User: The target is an anticodon-binding domain-containing protein from Pseudomonadota.

Target sequence: MMLHRAVLGSLERFIGILIEQYAGAFPVWLTPVQAVVVTITEDANGAAQSVVEKLRQQGLRAELDARNETLSYKVREHSLQKIPYVLVVGRKEAADGTVTVRKLGTDAQQTVPVDEFVERLVDEGRLP

Starting minibinder sequence: SLMDAVEEKLIAIFLLLGEDGPEVEQIYDEADAVLEEAKKVDDDDEEELKKLMKKAEKIFERAEAYRAHQ

Modelled complex:
């Protein structure tokens, strides 16, 4: 089966419309990686991995960033990639069962229980 | 705790400026340095944690000022 050029052109035009409409800050349901969990210290790696697994079990596209890099480097890199949610997990968050959440395009951060955030993102990640 | 407050302030800096450009790197470098110092401080060392909190607050004020001009 051959893919028609008209079909490819329609996909390119559709993608262009999405970029123009959203200015690269896509809604969660359109985003290839919806959340990245970023660790402050190695002590938090287990809790962070658990958060990623909970998100993936719900069908969400989540990644872990436990690299030995500074927190600022990790946050900046994922923000430049336009990932809609960056979740920070340090020793406090691991102990409390929480995540500190940044939503792309907002100035505020919010610390919430892991399961509450997972439920919120599931709702937001549904197709309209 | 005072350690929790220091960490919260530092995380707020990184999340406030996460999308911004190269001037932000100096602010991040200073905030990262405070965070690294905080990792070495005993949670009970209130004198040192107060010094770190003052550093974090000054950096946060710079971040807010930078953000306000965007």
């Amino acid at each position: 089966m051959m893919l028609h050029r008209a079909v490819l052109g329609s996909l390119e035009r559709f993608i262009g419309i999405l970029i123009e409409q959203y200015a690269g800050a896509f809604p969660v349901w359109l985003t290839p990686v919806q959340a990245v969990v970023v660790t402050i210290t190695e002590d938090a790696n287990g809790a962070a991995q658990s958060v990623v697994e909970k998100l993936r079990q719900q069908g969400l596209r989540a990644e872990l960033d436990a690299r030995n890099e500074t927190l600022s480097y990790k946050v900046r890199e994922h923000s430049l990639q336009k990932i809609p949610y960056v979740l920070v997990v340090g020793r406090k968050e691991a102990a409390d069962g929480t995540v500190t959440v940044r939503k792309l395009g907002t100035d505020a951060q919010q610390t919430v229980p892991v399961d509450e955030f997972v439920e919120r993102l599931v709702d937001e990640g549904r197709l309209p | 705790s005072l350690m929790d407050a220091v960490e919260e302030k530092l995380i707020a800096i990184f999340l406030l400026l996460g999308e911004d450009g190269p001037e932000v790197e100096q602010i991040y470098d200073e905030a990262d340095a405070v965070l690294e110092e905080a990792k070495k401080v005993d949670d009970d060392d209130e004198e040192e944690l107060k010094k770190l909190m003052k550093k974090a607050e000054k950096i946060f004020e710079r971040a807010e000022a930078y953000r306000a001009h965007q």

Model: All structures and binding outcomes here come from computation, not measurement.

User: What do L16I and L35V do to the starting binder?

Model: Predicted binding is about the same, so the starting design remains the running best. Binder Leu16 in helix 1 and Leu35 in helix 2 both become beta-branched while staying hydrophobic. The binder has no reliable placement on the target before or after, leaving no contacts to compare.

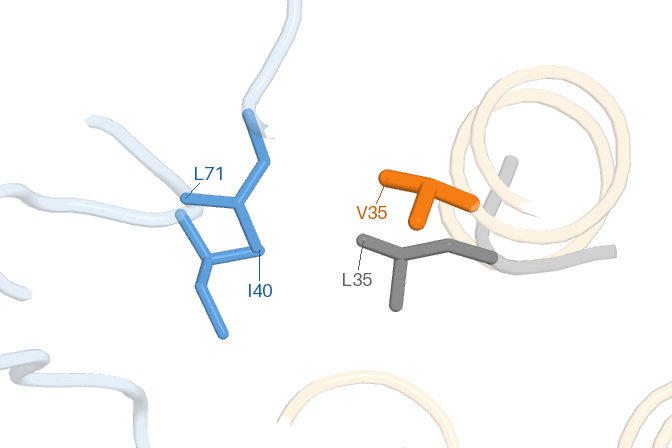
L35V near target Ile40 and Leu71, with the old side chain gray, the new one orange and target residues blue. Dashes in these pictures mark polar contacts in a single prediction; some don't hold up in repeat predictions, and the text doesn't count them.

User: What about A12S with E19L?

Model: Predicted binding hardly changes, and neither mutation is kept. This variant adds a hydroxyl in binder helix 1 and replaces an acid in the following loop with a hydrophobic side chain. Where the binder sits remains uncertain.

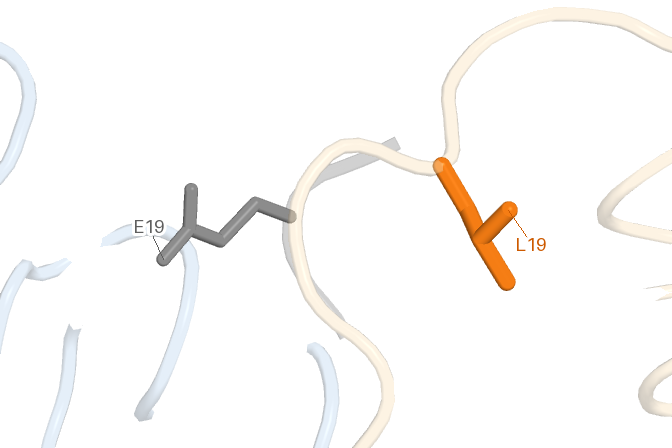
E19L, with the old binder overlaid on the new pose and no target residue near enough to draw.

User: And Y28G with E61A?

Model: Predicted binding is stronger, and this variant becomes the running best. The binder now adopts a well-defined position. Its Gly28, in helix 2, just grazes target Ser72, while its Ala61, in helix 3, makes no consistent target contact. Removing the bulky tyrosine may let helix 2 approach the target, though this variant cannot separate the two mutations.

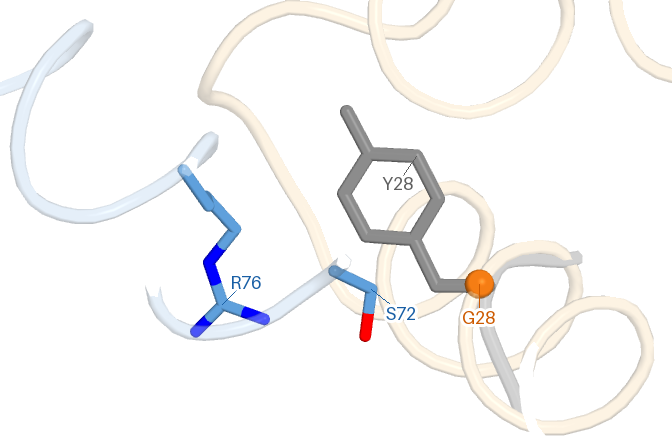
Y28G beside target Ser72 and Arg76.

User: How do D4N and A12G fare?

Model: They weaken predicted binding and are dropped. In helix 1 of the running best, Asp4 rests against target Lys92, and the backbone of Ala12 hydrogen-bonds to target Gln109. The variant cannot be placed reliably. Asparagine removes a negative charge near the lysine, and glycine tends to loosen a helix, so either could contribute.

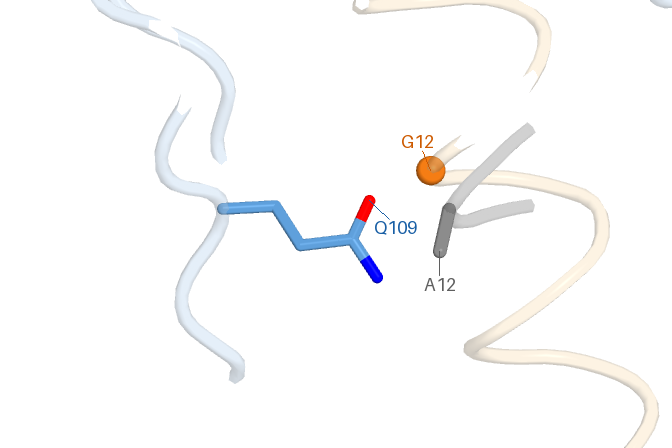
A12G beside target Gln109.

User: What happens with F14L and D32E?

Model: Predicted binding is weaker, so the running best stands. Binder Phe14 in helix 1 lies against target Leu71 and Ser72. Binder Asp32 in helix 2 hydrogen-bonds to target Thr70 and the backbone of target Ser72. With both mutated, the binding position becomes uncertain. Leucine may cover less surface than the ring, and glutamate may be too long for those hydrogen bonds.

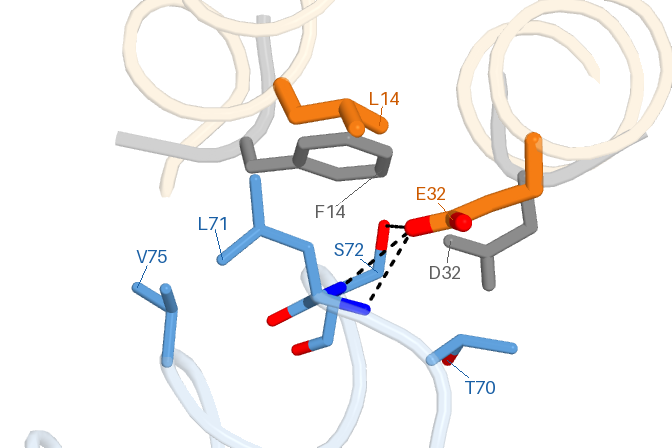
D32E and F14L with target Thr70, Leu71, Ser72 and Val75.

User: What about E7D and L15H?

Model: This pair makes predicted binding much weaker and is discarded. In helix 1, binder Glu7 touches target Ile40 and sits near the like charge of target Glu93, while binder Leu15 nestles against target Val75, Arg102 and Gln109. No dependable arrangement survives the mutations. Polar histidine may suit the leucine's partly hydrophobic site poorly, although shortening the acid could also matter.

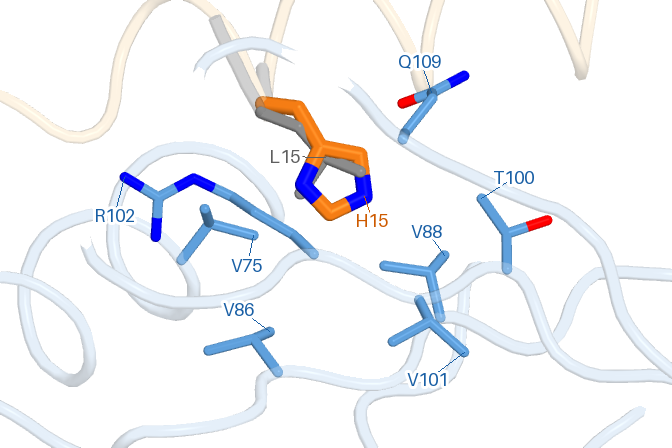
L15H among target Val75, Val86, Val88, Arg102, Gln109 and their neighbours.

User: What does G18V do?

Model: Predicted binding is much stronger, giving a new running best. Binder Gly18, in the loop after helix 1, only brushes target Arg76, whereas Val18 settles against target Ser79. Two salt bridges disappear, from binder Glu19 to target Lys82 and from binder Glu25 to target Arg76. Added nonpolar surface and a less flexible loop plausibly outweigh those losses.

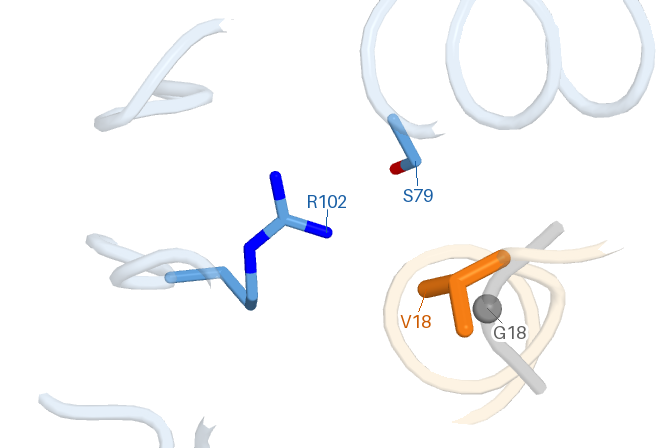
G18V near target Ser79 and Arg102.

User: And F14Y with E19D?

Model: Together they strengthen predicted binding, and both are carried forward. Binder Tyr14 meets target Leu71 and Ser72 just as phenylalanine does, and the shorter loop acid still only skims target Arg76 and Leu80. The gains lie elsewhere: binder Leu17 now contacts target Ser72 and Arg76, and binder Val24 reaches the same arginine. The fit may shift subtly, but neither mutation can be credited alone.

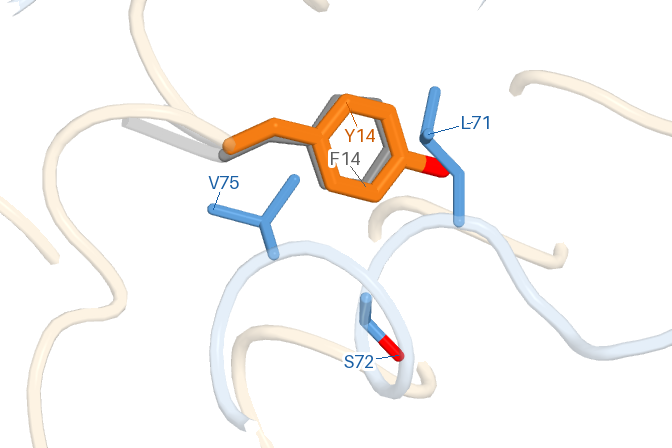
F14Y against target Leu71, Ser72 and Val75.

User: How does R67K compare?

Model: Predicted binding is weaker, so the binder keeps Arg67. This helix 3 arginine both lies against target Asp107 and forms a salt bridge with it, while lysine retains only the bridge. Binder Leu16 also loses target Asp107, and binder Leu17 loses target Ser72 and Arg76. Arginine's broad, flat end seems to supply a fit that charge alone does not.

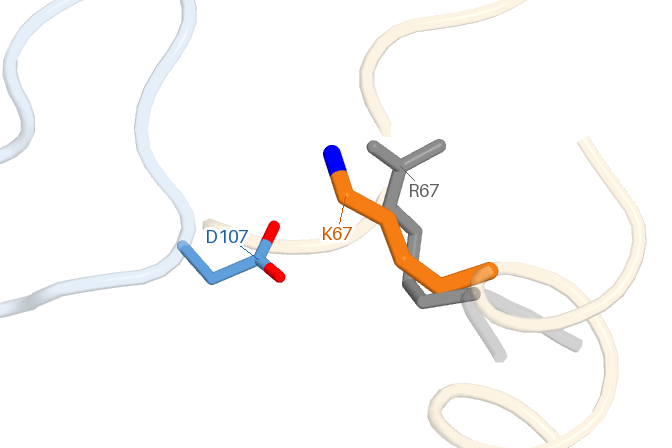
R67K beside target Asp107.

User: What about E8Q?

Model: There is no clear change in predicted binding, and the mutation is not kept. Binder Glu8 in helix 1 has no lasting target contact, whereas Gln8 touches target Lys92 and hydrogen-bonds to target Glu93. Meanwhile, binder Leu35 loses contact with target Leu71, which may offset the gain.

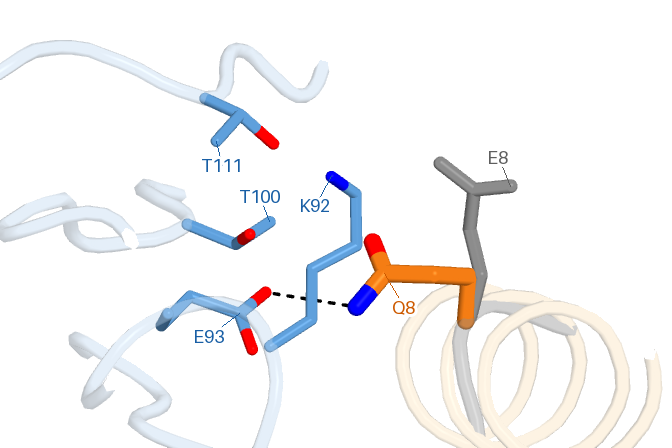
E8Q with target Lys92, Glu93, Thr100 and Thr111.

User: What happens with L17K?

Model: Predicted binding weakens, and the running best is unchanged. Binder Leu17 lies against target Ser72 and Arg76, but lysine meets target Gly105 and Thr106 instead. Binder Asp20 gains contact with target Arg76, while binder Leu15, Leu16 and Val24 lose target Val86, Asp107 and Arg76, respectively. The loop appears to rearrange at its neighbours' expense.

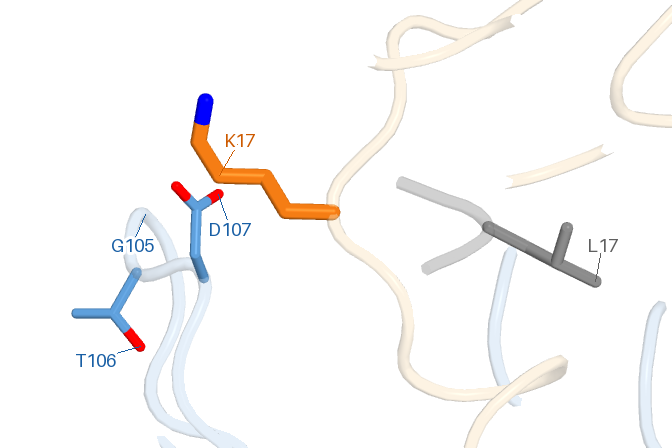
L17K near target Gly105, Thr106 and Asp107, with the old binder overlaid on the new pose.

User: And Y14E with L15N?

Model: Predicted binding is far weaker, so both are dropped. Binder Tyr14 covers target Leu71 and Ser72, and binder Leu15 fits among target Val86, Val88, Arg102 and Gln109. The variant has no trustworthy placement. Burying a charge and an amide against these largely nonpolar surfaces is probably costly, though their separate effects are unknown.

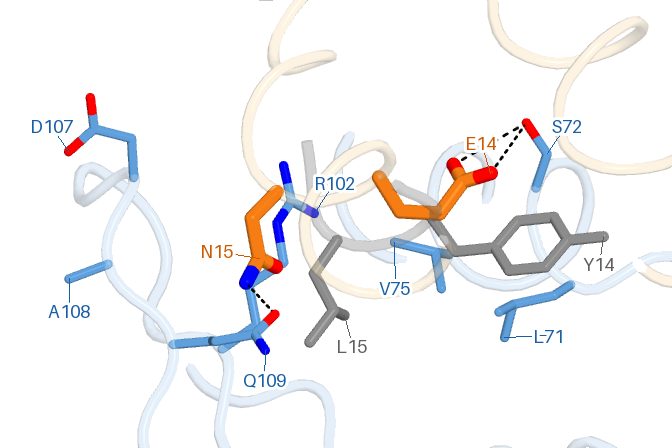
L15N and Y14E with target residues including Leu71, Ser72, Val75, Arg102 and Gln109.

User: What does L17P do?

Model: It gives weaker predicted binding and is set aside. The binder's proline touches target Asp107 in place of the leucine's partners, Ser72 and Arg76. Binder Asp20 picks up target Arg76, but binder Ala12 loses its backbone hydrogen bond to target Gln109, and binder Leu15 and Leu16 lose target Val86 and Asp107. Although proline is nonpolar, its shape and restricted backbone probably prevent it from filling leucine's role.

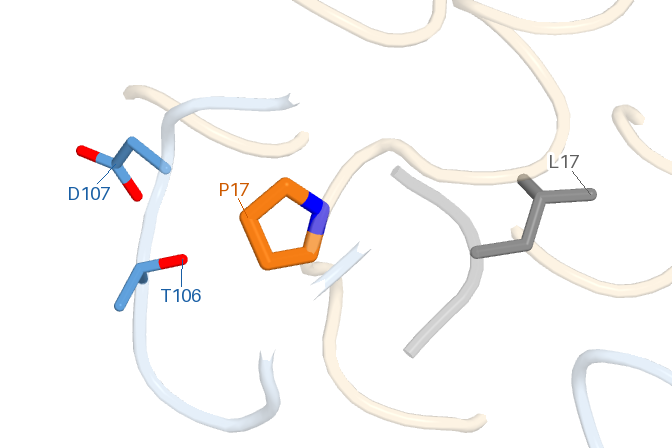
L17P near target Thr106 and Asp107, with the old binder superimposed on the new pose.

User: How about L17E with D19M?

Model: Predicted binding becomes much weaker, and neither is retained. Binder Glu17 hydrogen-bonds to the backbone of target Gly105, giving up the leucine's usual partners. Binder Met19 has no persistent contact, where aspartate lightly touches target Arg76 and Leu80. Binder Glu7 loses its salt bridge to target Arg91, and binder Leu16 and Val24 lose contacts too. Another loop rearrangement is plausible, with methionine's share unresolved.

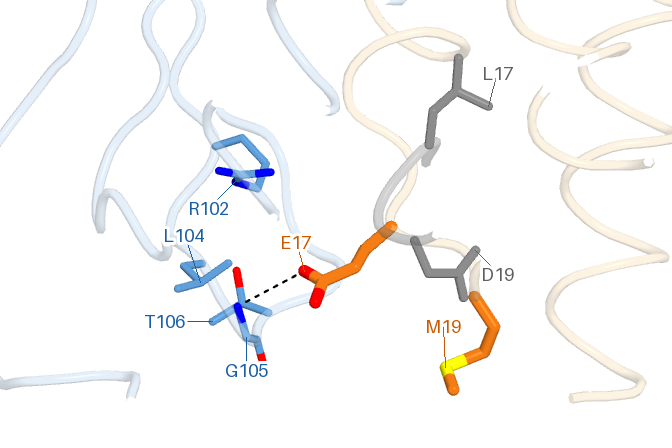
L17E and D19M near target Arg102, Leu104, Gly105 and Thr106, with the old binder overlaid on the new pose.

User: What about E25I?

Model: Predicted binding is stronger, and the mutation joins the running best. In binder helix 2, Glu25 scarcely reaches target Arg76, whereas Ile25 rests against it. The backbones of binder Leu15 and Leu17 gain hydrogen bonds to target Arg102 and Ser79, respectively, although binder Leu17 loses target Arg76 and binder Leu35 loses target Leu71. Arginine has a hydrocarbon stretch as well as a charge, which may explain why a nonpolar partner suits it here.

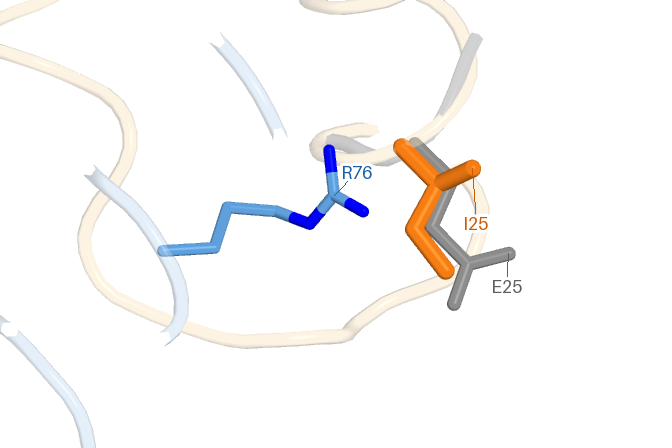
E25I beside target Arg76.

User: And M3W with D4Q?

Model: Predicted binding stays roughly level, so neither is adopted. Near the start of helix 1, binder Trp3 contacts target Thr41 and Arg91, where methionine only grazes the arginine. Binder Gln4 keeps the contact with target Lys92. Binder Glu7 gains target Gly90 and a hydrogen bond to the target's Lys92 backbone, and binder Leu35 reaches target Ile40. Losing the salt bridge from binder Glu7 to target Arg91 may cancel these gains.

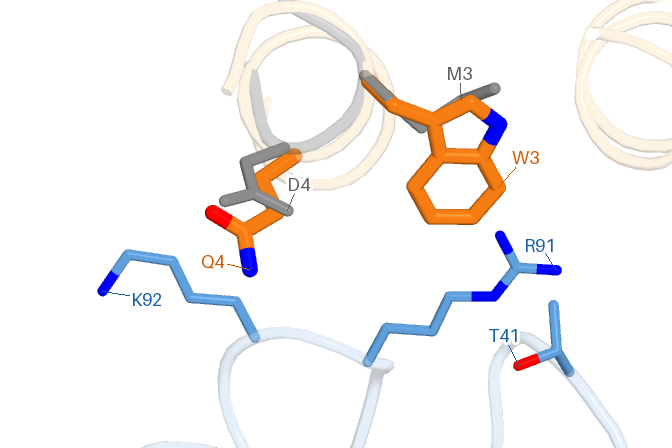
D4Q and M3W with target Thr41, Arg91 and Lys92.

User: How does L17N fare?

Model: With asparagine, predicted binding is weaker, so leucine stays. Binder Leu17 touches target Ser72 and hydrogen-bonds through its backbone to target Ser79, while Asn17 holds no stable contact. Binder Val18 gains contact with that Ser79, but binder Leu15 loses target Val86, and the backbone hydrogen bonds to target Gln109 and Arg102 vanish. Leucine's size and shape may help position this whole stretch.

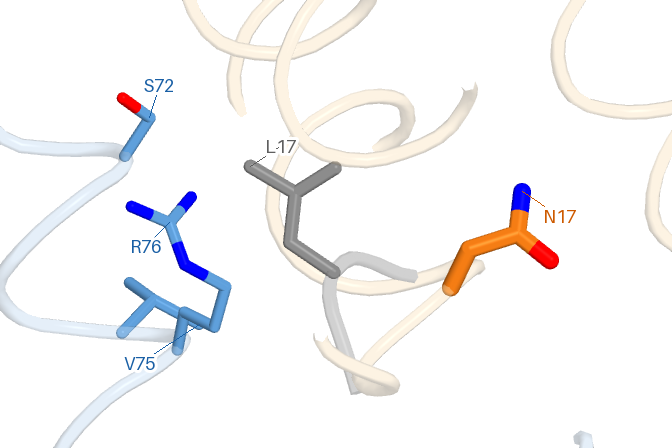
L17N near target Ser72, Val75 and Arg76.

User: What does V18I do?

Model: Predicted binding is essentially unchanged, and the binder keeps Val18. In this background, either loop residue makes only glancing contact with target Ser79, Leu80 and Arg102. Both are beta-branched and hydrophobic, and the extra carbon apparently adds little.

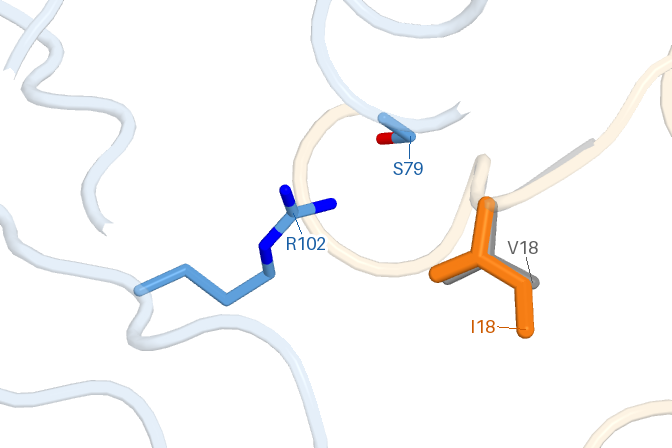
V18I near target Ser79 and Arg102.

User: And G28Y?

Model: Predicted binding is much weaker, so glycine stays. Binder Gly28 sits just within reach of target Ser72, and restoring tyrosine leaves the binder without a reliable position. This single mutation shows that position 28 matters even with binder Ala61 present. The likely reason is that helix 2 passes too close to the target to accommodate a large ring.

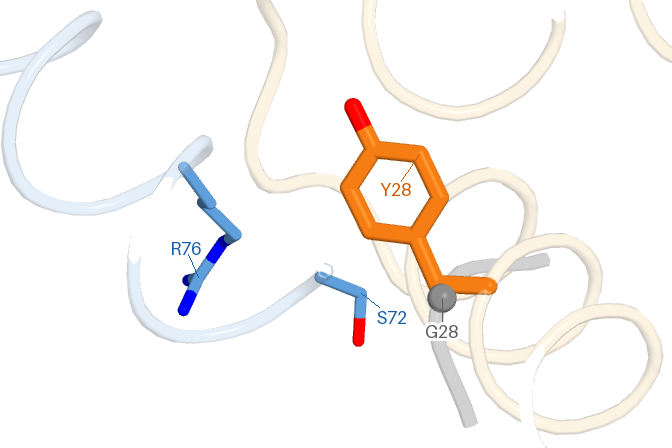
G28Y beside target Ser72 and Arg76.

User: Which design is best overall, and what does this target want from a binder?

Model: The best carries F14Y, G18V, E19D, E25I, Y28G and E61A. Its predicted binding is much stronger than the starting design's, and its interface is modelled with confidence.

Final sequence: SLMDAVEEKLIAIYLLLVDDGPEVIQIGDEADAVLEEAKKVDDDDEEELKKLMKKAEKIFARAEAYRAHQ

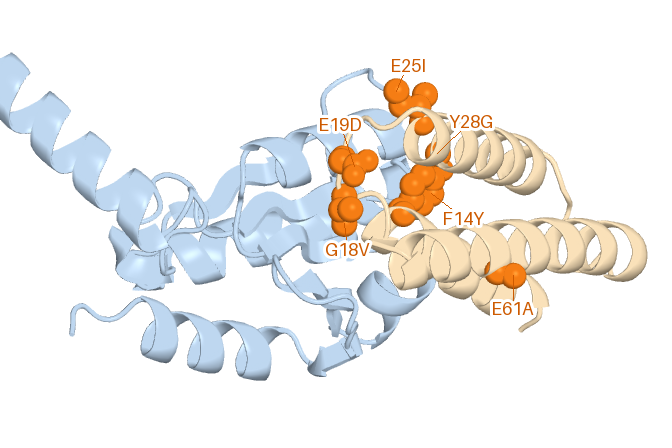
The final complex, with the target pale blue, the binder pale orange and side chains that differ from the start as orange spheres.

The predictions favor a largely hydrophobic face on binder helix 1. Its Ile11 meets target Ile40, Val88 and Thr100, an aromatic ring at position 14 covers target Leu71 and Ser72, and its Leu15 sits among target Val86, Val88, Arg102 and Gln109. In the binder's loop, they favor Leu17 and either valine or isoleucine at 18. In helix 2, they favor glycine at 28, with nonpolar Val24 and Ile25 against target Arg76.

Polar contacts surround this modelled core. Binder Asp32 hydrogen-bonds to target Thr70 and Ser72. Salt bridges link binder Glu7 and Asp43 to target Arg91, binder Asp20 to target Arg76, and binder Arg67 to target Asp107. Binder positions 11, 20, 24 and 43 are never varied, so their roles rest on contacts alone.

On the binder, the predictions argue against tyrosine at 28, lysine at 67, and lysine, proline or asparagine at 17. Paired mutations also suggest avoiding charged or strongly polar replacements at 14 and 15. Extra contacts from positions 3 and 8 bring no clear predicted gain, so the predictions favor preserving the fit of the central hydrophobic face and its adjoining loop.